The target was an HTH marR-type domain-containing protein from Chloroflexota.

Target sequence: MTMYDYEFAAESLTAFAQLRHTWFAVNKVIELKLLEVDSTPESIAVLWACRDYPGPLHPAEIARLVFRAPHTVAAMLNRMEKEGLIVRIRKRQGHPFTEVKLTAKGRKACSPRVAVLKDVIAVLMSAMSDEELAQLVELTKPLQMKALEMLQAKLMPSPGHPEEITMPVKRPKRSQGKAV

Starting binder sequence: MRLSIAELRERIAELKYKHNYVMLKMMELMERGDDDDDDDAALLKALENAEEYFFIQIQMYEQQLQDRLAEQ

Structure prediction before any mutation:
Amino acid sequence: MTMYDYEFAAESLTAFAQLRHTWFAVNKVIELKLLEVDSTPESIAVLWACRDYPGPLHPAEIARLVFRAPHTVAAMLNRMEKEGLIVRIRKRQGHPFTEVKLTAKGRKACSPRVAVLKDVIAVLMSAMSDEELAQLVELTKPLQMKALEMLQAKLMPSPGHPEEITMPVKRPKRSQGKAV
Amino acid sequence: MRLSIAELRERIAELKYKHNYVMLKMMELMERGDDDDDDDAALLKALENAEEYFFIQIQMYEQQLQDRLAEQ
Repeated sequence: MTMYDYEFAAESLTAFAQLRHTWFAVNKVIELKLLEVDSTPESIAVLWACRDYPGPLHPAEIARLVFRAPHTVAAMLNRMEKEGLIVRIRKRQGHPFTEVKLTAKGRKACSPRVAVLKDVIAVLMSAMSDEELAQLVELTKPLQMKALEMLQAKLMPSPGHPEEITMPVKRPKRSQGKAV
Repeated sequence: MRLSIAELRERIAELKYKHNYVMLKMMELMERGDDDDDDDAALLKALENAEEYFFIQIQMYEQQLQDRLAEQ
């Protein structure tokens, strides 16, 4: 028997549908719970990293931690700074990159919000034994790697390898005289 | 062919530095907000390609490092 007798005869399509629907349901539960503390999963990840990251935290590390594109990270950091949770310390002598740090308000907010996130994850994952959780991790690794390999293949540079890109000196910005 | 743990750590650190730099420049350009500047648009596109490449490479090398550490 297929899921509906006709559309998911292949195990790969069935597994994909299950993974997608599982993520949607899990994510919805987490988002609704975090609204209770005026938060999102990504904002809590930033607060948590700012508290516990073992070195200077830069916007790129945040992008890597939350797996989000630069525009999304920029918007998130702008909002969190406006809310008074973080400050961005721009380039200074001996510190070439923007650093993200918690404010006093951010430190006060961090622990209770992290606790809410950890609790909702723990409740969700309690549906599986420790052995089943370990199996889930091992089974999803080859899929993640396959996706990364396919993404890498699409990003081959022209001309040359991206690692060889010289970072140009920014030319002076042209006039802003172009009116709407 | 297989990199040592020390070589993996060094490679990852190099990629993270490049990723930090590219991200910094992208955010500076986005703060300027001049989408009609052809030079800025071309630069942003090149930075976007580099940013995604470094991001993917870091994820792949981090997984290799994690696997090597688990073998110990």

All structures and outcomes were computed rather than measured, with each effect obtained by comparing predicted interfaces.

## Round 1

Leu43Asp + Gln59Lys, both in binder helix 2, left predicted binding about the same. Asp43 gave up the leucine's contact with target Pro168. Lys59 stayed against target Phe67 and Leu148 and hydrogen-bonded to the backbone of Arg64, in a shifted pose. Gain and loss may have cancelled, and the starting design remained the incumbent.

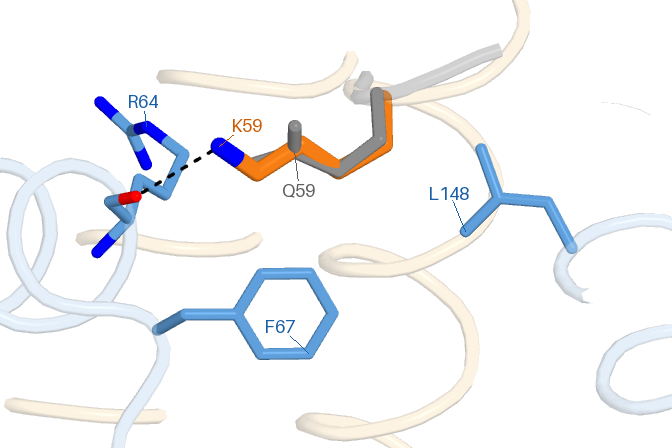
Gln59Lys beside target Arg64, Phe67 and Leu148, with the old side chain in gray, the new one in orange and target residues in blue. Only one of the repeated predictions is pictured each time, with dashes for its possible hydrogen bonds; a bond that most other predictions lack is treated as absent in the text.

## Round 2

With Met23Ile + Phe55Tyr, predicted binding was much weaker, and the pair was discarded. In helix 1, Met23 had lain against a nonpolar target patch of Pro59, Ala60, Pro70 and Val73. The shorter isoleucine reached only Ala60 and Pro70, and binder His19 also lost Ala60. Tyr55, in helix 2, retained the phenylalanine's contacts with target Arg64 and Phe67. Poorer filling of the patch was a plausible cause, though a cost from the added hydroxyl could not be excluded.

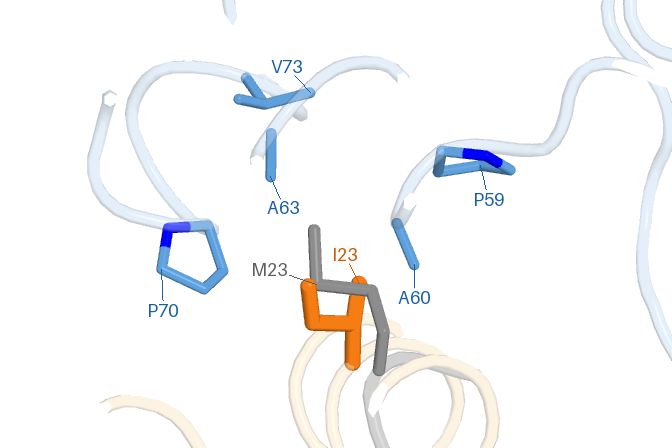
Met23Ile among target Pro59, Ala60, Ala63, Pro70 and Val73.

## Round 3

Leu15Ala + Met23Ile was predicted to destabilize the complex and was not kept. Position 15, in helix 1, had no consistent target contact as either residue. Ile23 again lost target Pro59 and Val73, and the pose moved. A second decline with the same isoleucine pointed to position 23, although the mutation was never tested alone.

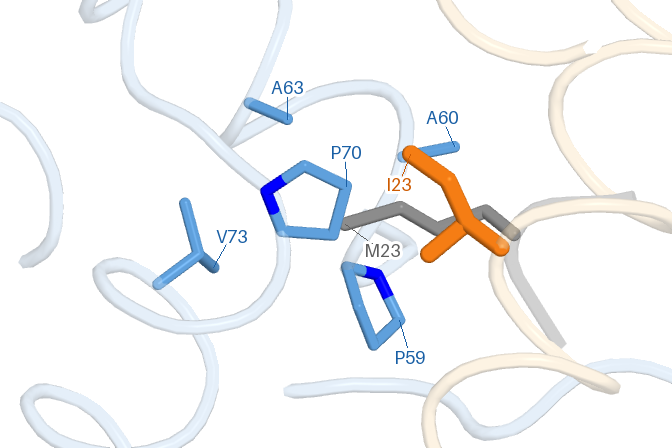
Met23Ile with target Pro59, Ala60, Ala63, Pro70 and Val73.

## Round 4

Met23Thr + Gln57Leu had little effect on predicted affinity, and the incumbent stood. Thr23 lost target Val73 but, unlike isoleucine, held Pro59, suggesting that this contact mattered more than size alone. In helix 2, Leu57 replaced a hydrogen bond to target Gln152 with packing. The pose shifted, and new contacts, including binder Met27 with target Pro70, may have compensated.

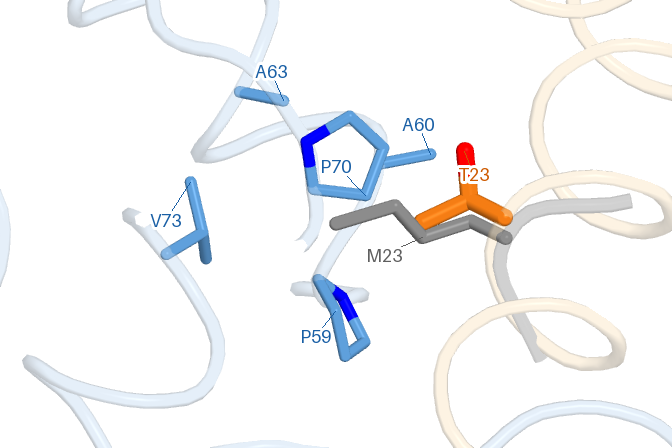
Met23Thr near target Pro59, Ala60, Ala63, Pro70 and Val73.

## Round 5

After Tyr53Gln + Gln59Met in helix 2, the modelled interaction was essentially unchanged. Tyr53 had only grazed target Leu155, whereas Gln53 rested on Leu155 and Pro157 in an altered pose. Met59 added target Arg64 to the existing Phe67 and Leu148 contacts. The extra packing brought no evident benefit, and neither mutation was retained.

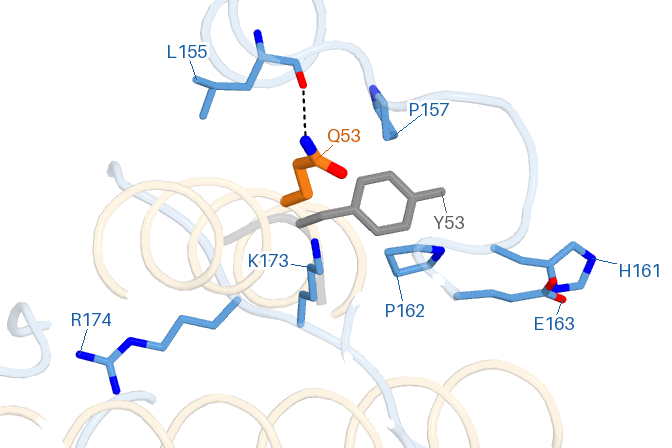
Tyr53Gln with nearby target residues, including Leu155 and Pro157.

## Round 6

Met23Phe + Leu24Asp, adjacent in helix 1, made predicted binding stronger and became the incumbent. Phe23 preserved the methionine's contacts and added target Ala63, consistent with a broad ring filling the nonpolar patch more fully. Leu24 had touched only target Phe97. Asp24 kept that contact and hydrogen-bonded to Thr98, including its backbone, which a leucine side chain cannot do. Binder Glu28 also gained a salt bridge to target Lys91. The credit could not be divided between the mutations.

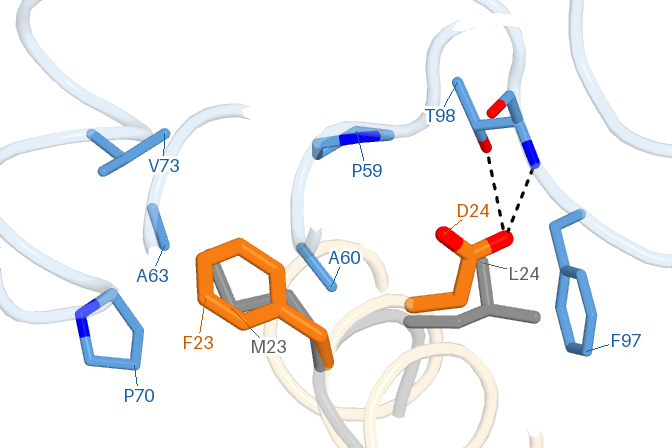
Met23Phe + Leu24Asp with target Pro59, Ala60, Ala63, Pro70, Val73, Phe97 and Thr98.

## Round 7

Ala46Glu + Gln66Arg left predicted affinity level and was dropped. Neither helix 2 position had engaged the target steadily. The longer Glu46 reached target Pro168, apparently to little effect, while Arg66 found no partner.

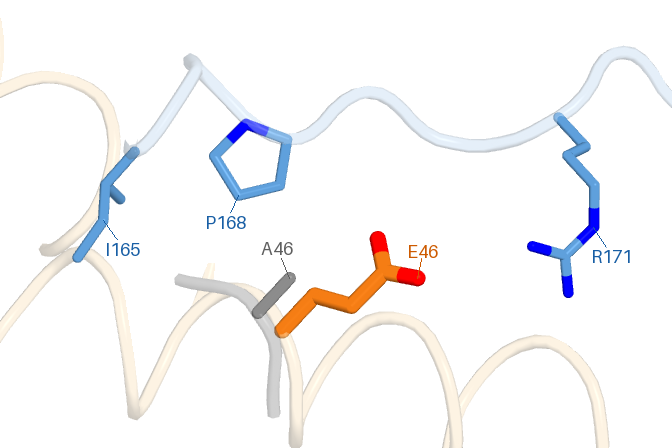
Ala46Glu near target Ile165, Pro168 and Arg171.

## Round 8

With Asn20Gly + Glu51Met, predicted affinity fell sharply, so the incumbent was kept. Asn20, in helix 1, had hydrogen-bonded to target Arg64 and packed against His58 and Phe97. Glycine, which lacks a side chain and tends to loosen helices, made only glancing contact. Binder Asp24 also lost target Phe97 and its bond to the Thr98 backbone. Met51, in helix 2, still touched target Pro70. The contacts implicated Gly20, but removing the charge at 51 may have contributed.

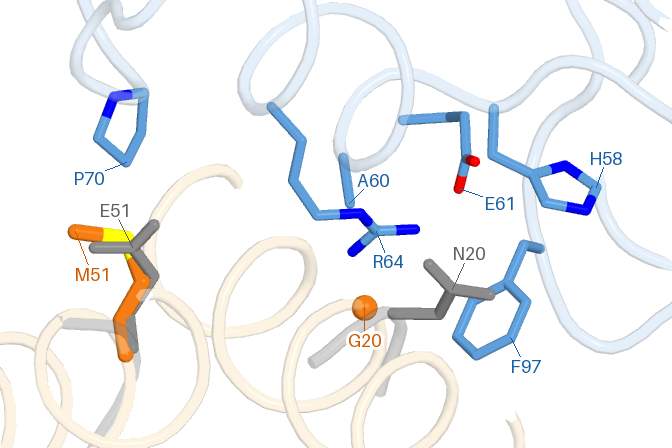
Asn20Gly + Glu51Met with target His58, Ala60, Glu61, Arg64, Pro70 and Phe97.

## Round 9

Asp39Tyr + Gln63Met, both in helix 2, produced no clear change in predicted binding. Tyr39 reached target Pro172, where the aspartate had no steady partner, and Met63 extended the glutamine's Met145 contact to target Lys141 and Gln144. The pose shifted without a net gain, and the pair was set aside.

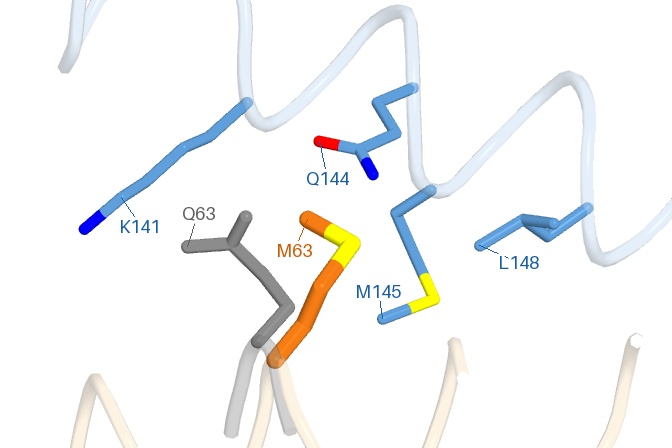
Gln63Met beside target Lys141, Gln144, Met145 and Leu148.

## Round 10

Glu28Asp + Glu31Asp shortened two acids in helix 1 and left the modelled interaction about as strong. Asp28 maintained the salt bridge to target Lys91, which binder Asp24 now also reached. Asp31 lost the bridges to target Arg88 and Arg90, suggesting that these were dispensable or offset. The incumbent stayed.

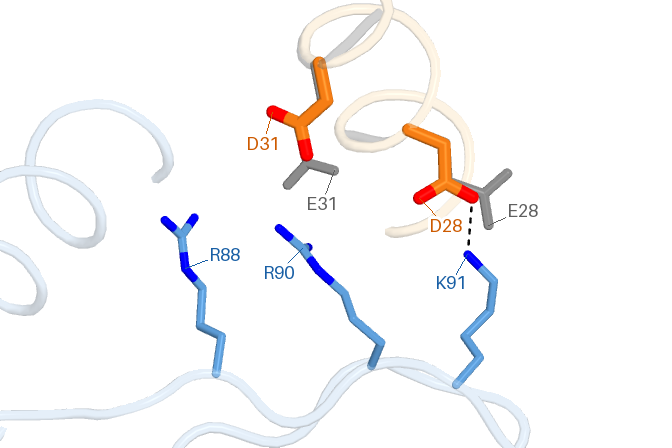
Glu28Asp + Glu31Asp near target Arg88, Arg90 and Lys91.

## Round 11

Val22His + Asp24Ser, in helix 1, barely moved predicted affinity and was not adopted. His22 gained a contact with target Ile165 that valine had lacked. Ser24 remained on target Phe97 but lost the hydrogen bonds to Thr98. Either those bonds contributed little or the new packing made up for them.

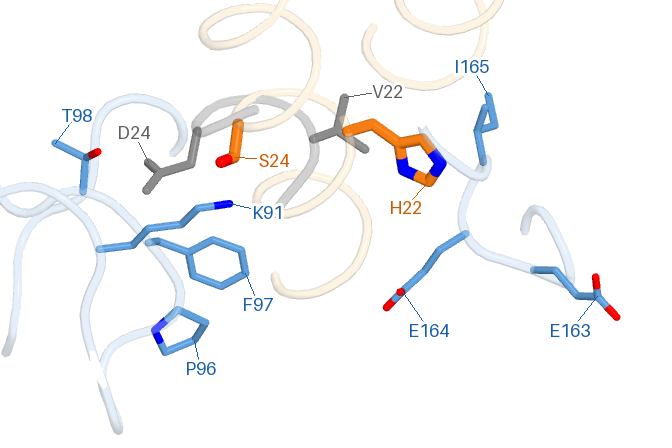
Val22His + Asp24Ser with target residues including Phe97, Thr98 and Ile165.

## Round 12

Under Glu28Met + Glu31Gln, predicted binding held steady and the incumbent was unchanged. Both positions lost their salt bridges to target Arg88, Arg90 and Lys91, with Met28 merely brushing Arg90. Contacts appeared elsewhere, such as binder Lys18 with target Pro162. Together with round 10, this suggested that these ion pairs were not essential, perhaps because water competes well for such charges.

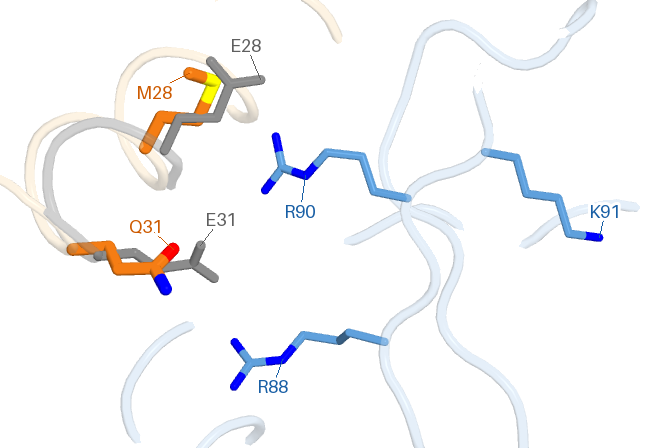
Glu28Met + Glu31Gln near target Arg88, Arg90 and Lys91.

## Round 13

Asp24Phe + Glu51Pro was predicted to destabilize the complex severely and was rejected. Phe24 packed against target Pro96 and Phe97 but could not reproduce the Thr98 hydrogen bonds. Pro51 still touched target Pro70, while the pose shifted and binder Asn20 lost target His58. Since Ser24 had shed the same bonds without a net penalty, likelier causes were the ring's bulk or the proline, which lacks the backbone NH needed within helix 2.

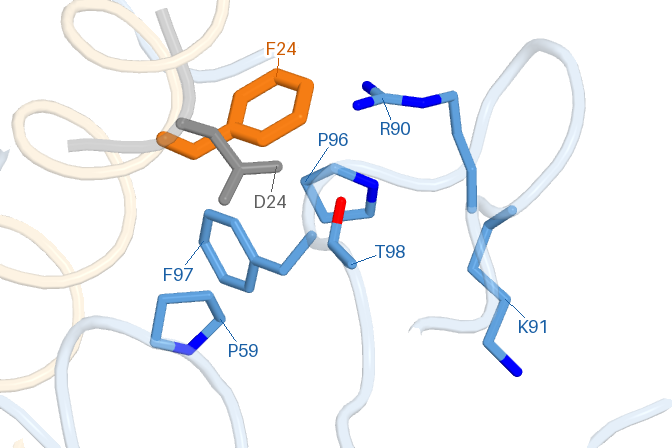
Asp24Phe with target residues including Pro96, Phe97 and Thr98.

## Round 14

With Gln57Tyr + Ile58Phe in helix 2, the modelled interaction got stronger, and both were carried forward. Tyr57, like glutamine, hydrogen-bonded to target Gln152, and it also packed against Gln152 and Leu155. Phe58 lay against target Arg64, as isoleucine had, offering an aromatic face that can suit arginine. Binder Lys18 and Tyr21 gained contacts with target Pro162, Glu163 and Thr166. Added packing with the polar bond preserved may explain the gain, but neither mutation was isolated.

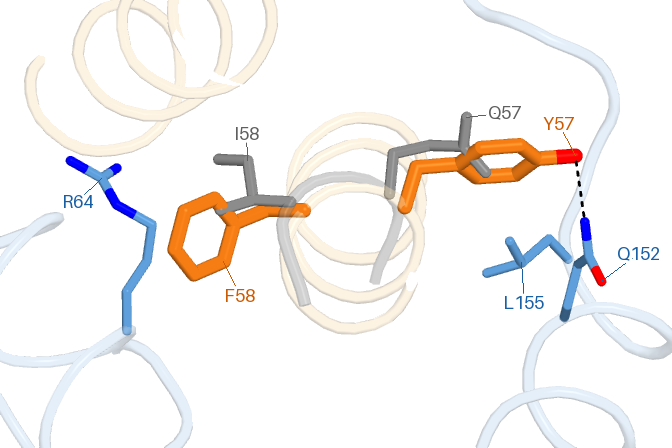
Gln57Tyr + Ile58Phe with target Arg64, Gln152 and Leu155.

## Round 15

Ile56Val + Met60Ile in helix 2 made no appreciable difference to predicted affinity and was not kept. The smaller Val56 still met target Leu151, Gln152 and Leu155. Ile60 held target Leu148 and Gln152 but lost Glu149. This face of the target helix appeared to tolerate somewhat shorter nonpolar side chains.

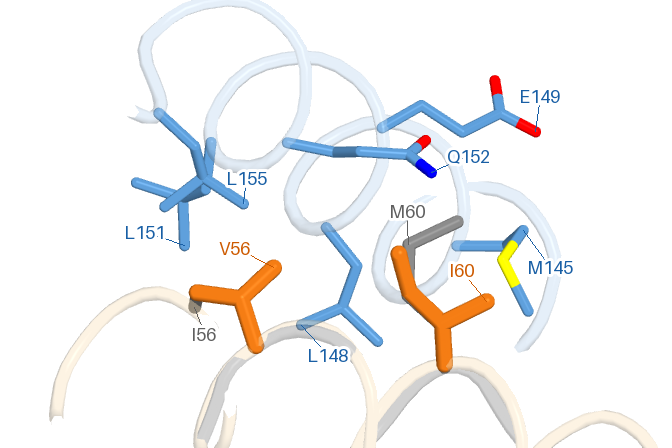
Ile56Val + Met60Ile along target Met145, Leu148, Glu149, Leu151, Gln152 and Leu155.

## Round 16

Met27Leu + Arg32Asn, in helix 1, left predicted binding comparable, and the incumbent remained. Leu27 reproduced the methionine's packing on target Pro59 and Ala74, as might be expected of a similarly sized nonpolar residue. Position 32 had no stable target contact before or after.

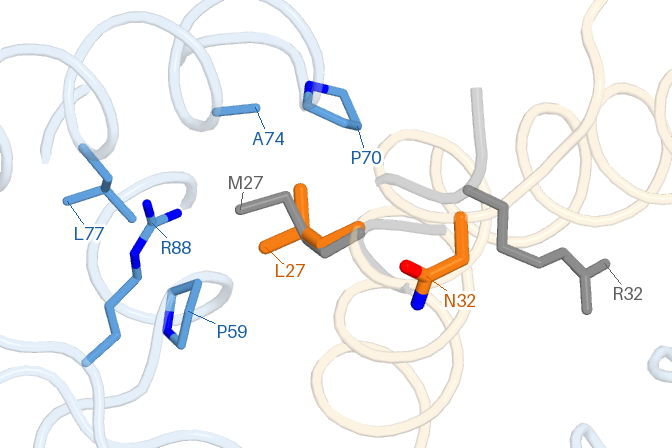
Met27Leu + Arg32Asn with target Pro59, Pro70, Ala74, Leu77 and Arg88.

## Round 17

Lys25Trp + Glu51Asp was neutral for predicted affinity and was not retained. In helix 1, Trp25 removed a positive charge near target Lys91 and packed on Ile165 instead of Thr166, while binder Tyr21 lost its hydrogen bond to Thr166. Asp51 preserved the contact with target Pro70. It was the only tolerated substitution at 51 and the only acidic one, though the accompanying mutations prevented a firm conclusion.

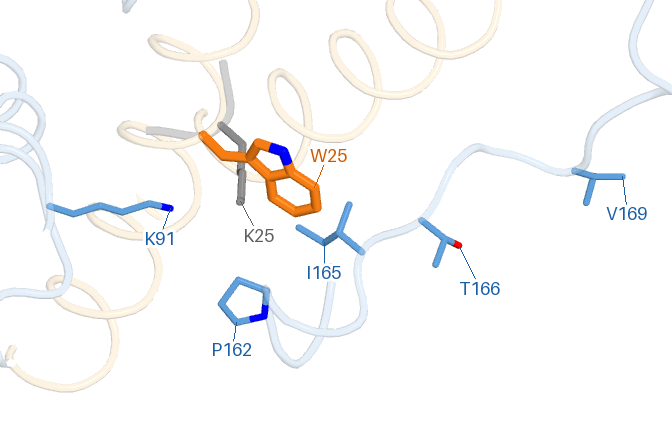
Lys25Trp near target Lys91, Pro162, Ile165, Thr166 and Val169.

## Round 18

After Tyr53Trp + Gln64Leu in helix 2, the modelled interaction was much as before, and the pair was dropped. Trp53 kept target Leu155, Ser158 and Pro159 but lost Pro157. Leu64 packed on target Met145, which glutamine had scarcely reached. The added nonpolar bulk gave no evident return.

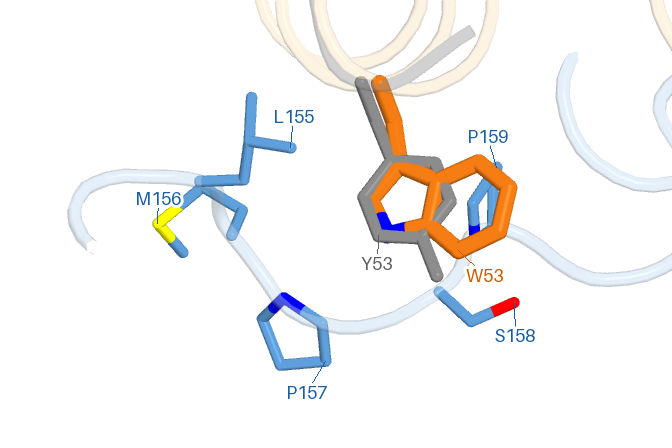
Tyr53Trp beside target Leu155, Met156, Pro157, Ser158 and Pro159.

## Final design and target preferences

The best design was the round 14 incumbent, carrying Met23Phe + Leu24Asp + Gln57Tyr + Ile58Phe. Its predicted binding was much stronger than that of the starting design, and its interface was modelled with confidence.

Final binder sequence: MRLSIAELRERIAELKYKHNYVFDKMMELMERGDDDDDDDAALLKALENAEEYFFIYFQMYEQQLQDRLAEQ

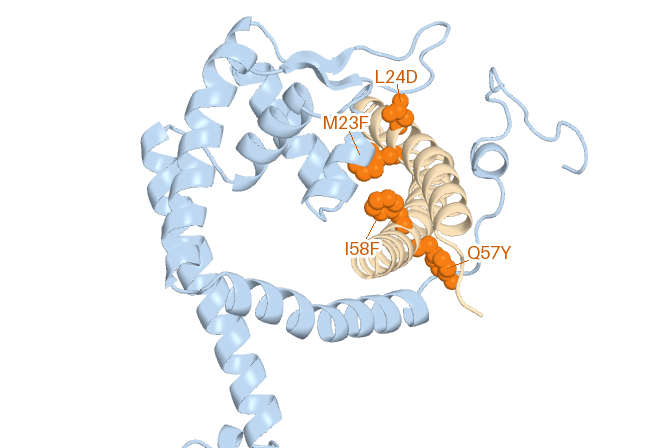
The whole final complex, with the target in pale blue, the binder in pale orange and side chains that differ from the start as orange spheres.

In binder helix 1, the predictions favored phenylalanine at 23, covering the target patch from Pro59 to Val73, with methionine or leucine at 27. They supported keeping Asn20, which joined binder His19 in hydrogen-bonding to target Arg64, and a small polar residue at 24 beside target Phe97 and Thr98. In helix 2, they favored tyrosine at 57 against target Gln152 and Leu155, together with phenylalanine at 58 against Arg64. Binder Phe55 on target Arg64 and Phe67, and nonpolar residues at 56 and 60 along Leu148 to Leu155, completed the main packing.

The predictions argued against isoleucine at 23, most of all with Tyr55, and against Gly20 with Met51 or Phe24 with Pro51, leaving an acid as the safer choice at 51. The salt bridges from binder positions 28 and 31 appeared optional, and extra contacts with the target's C-terminal stretch did not by themselves reliably raise predicted affinity.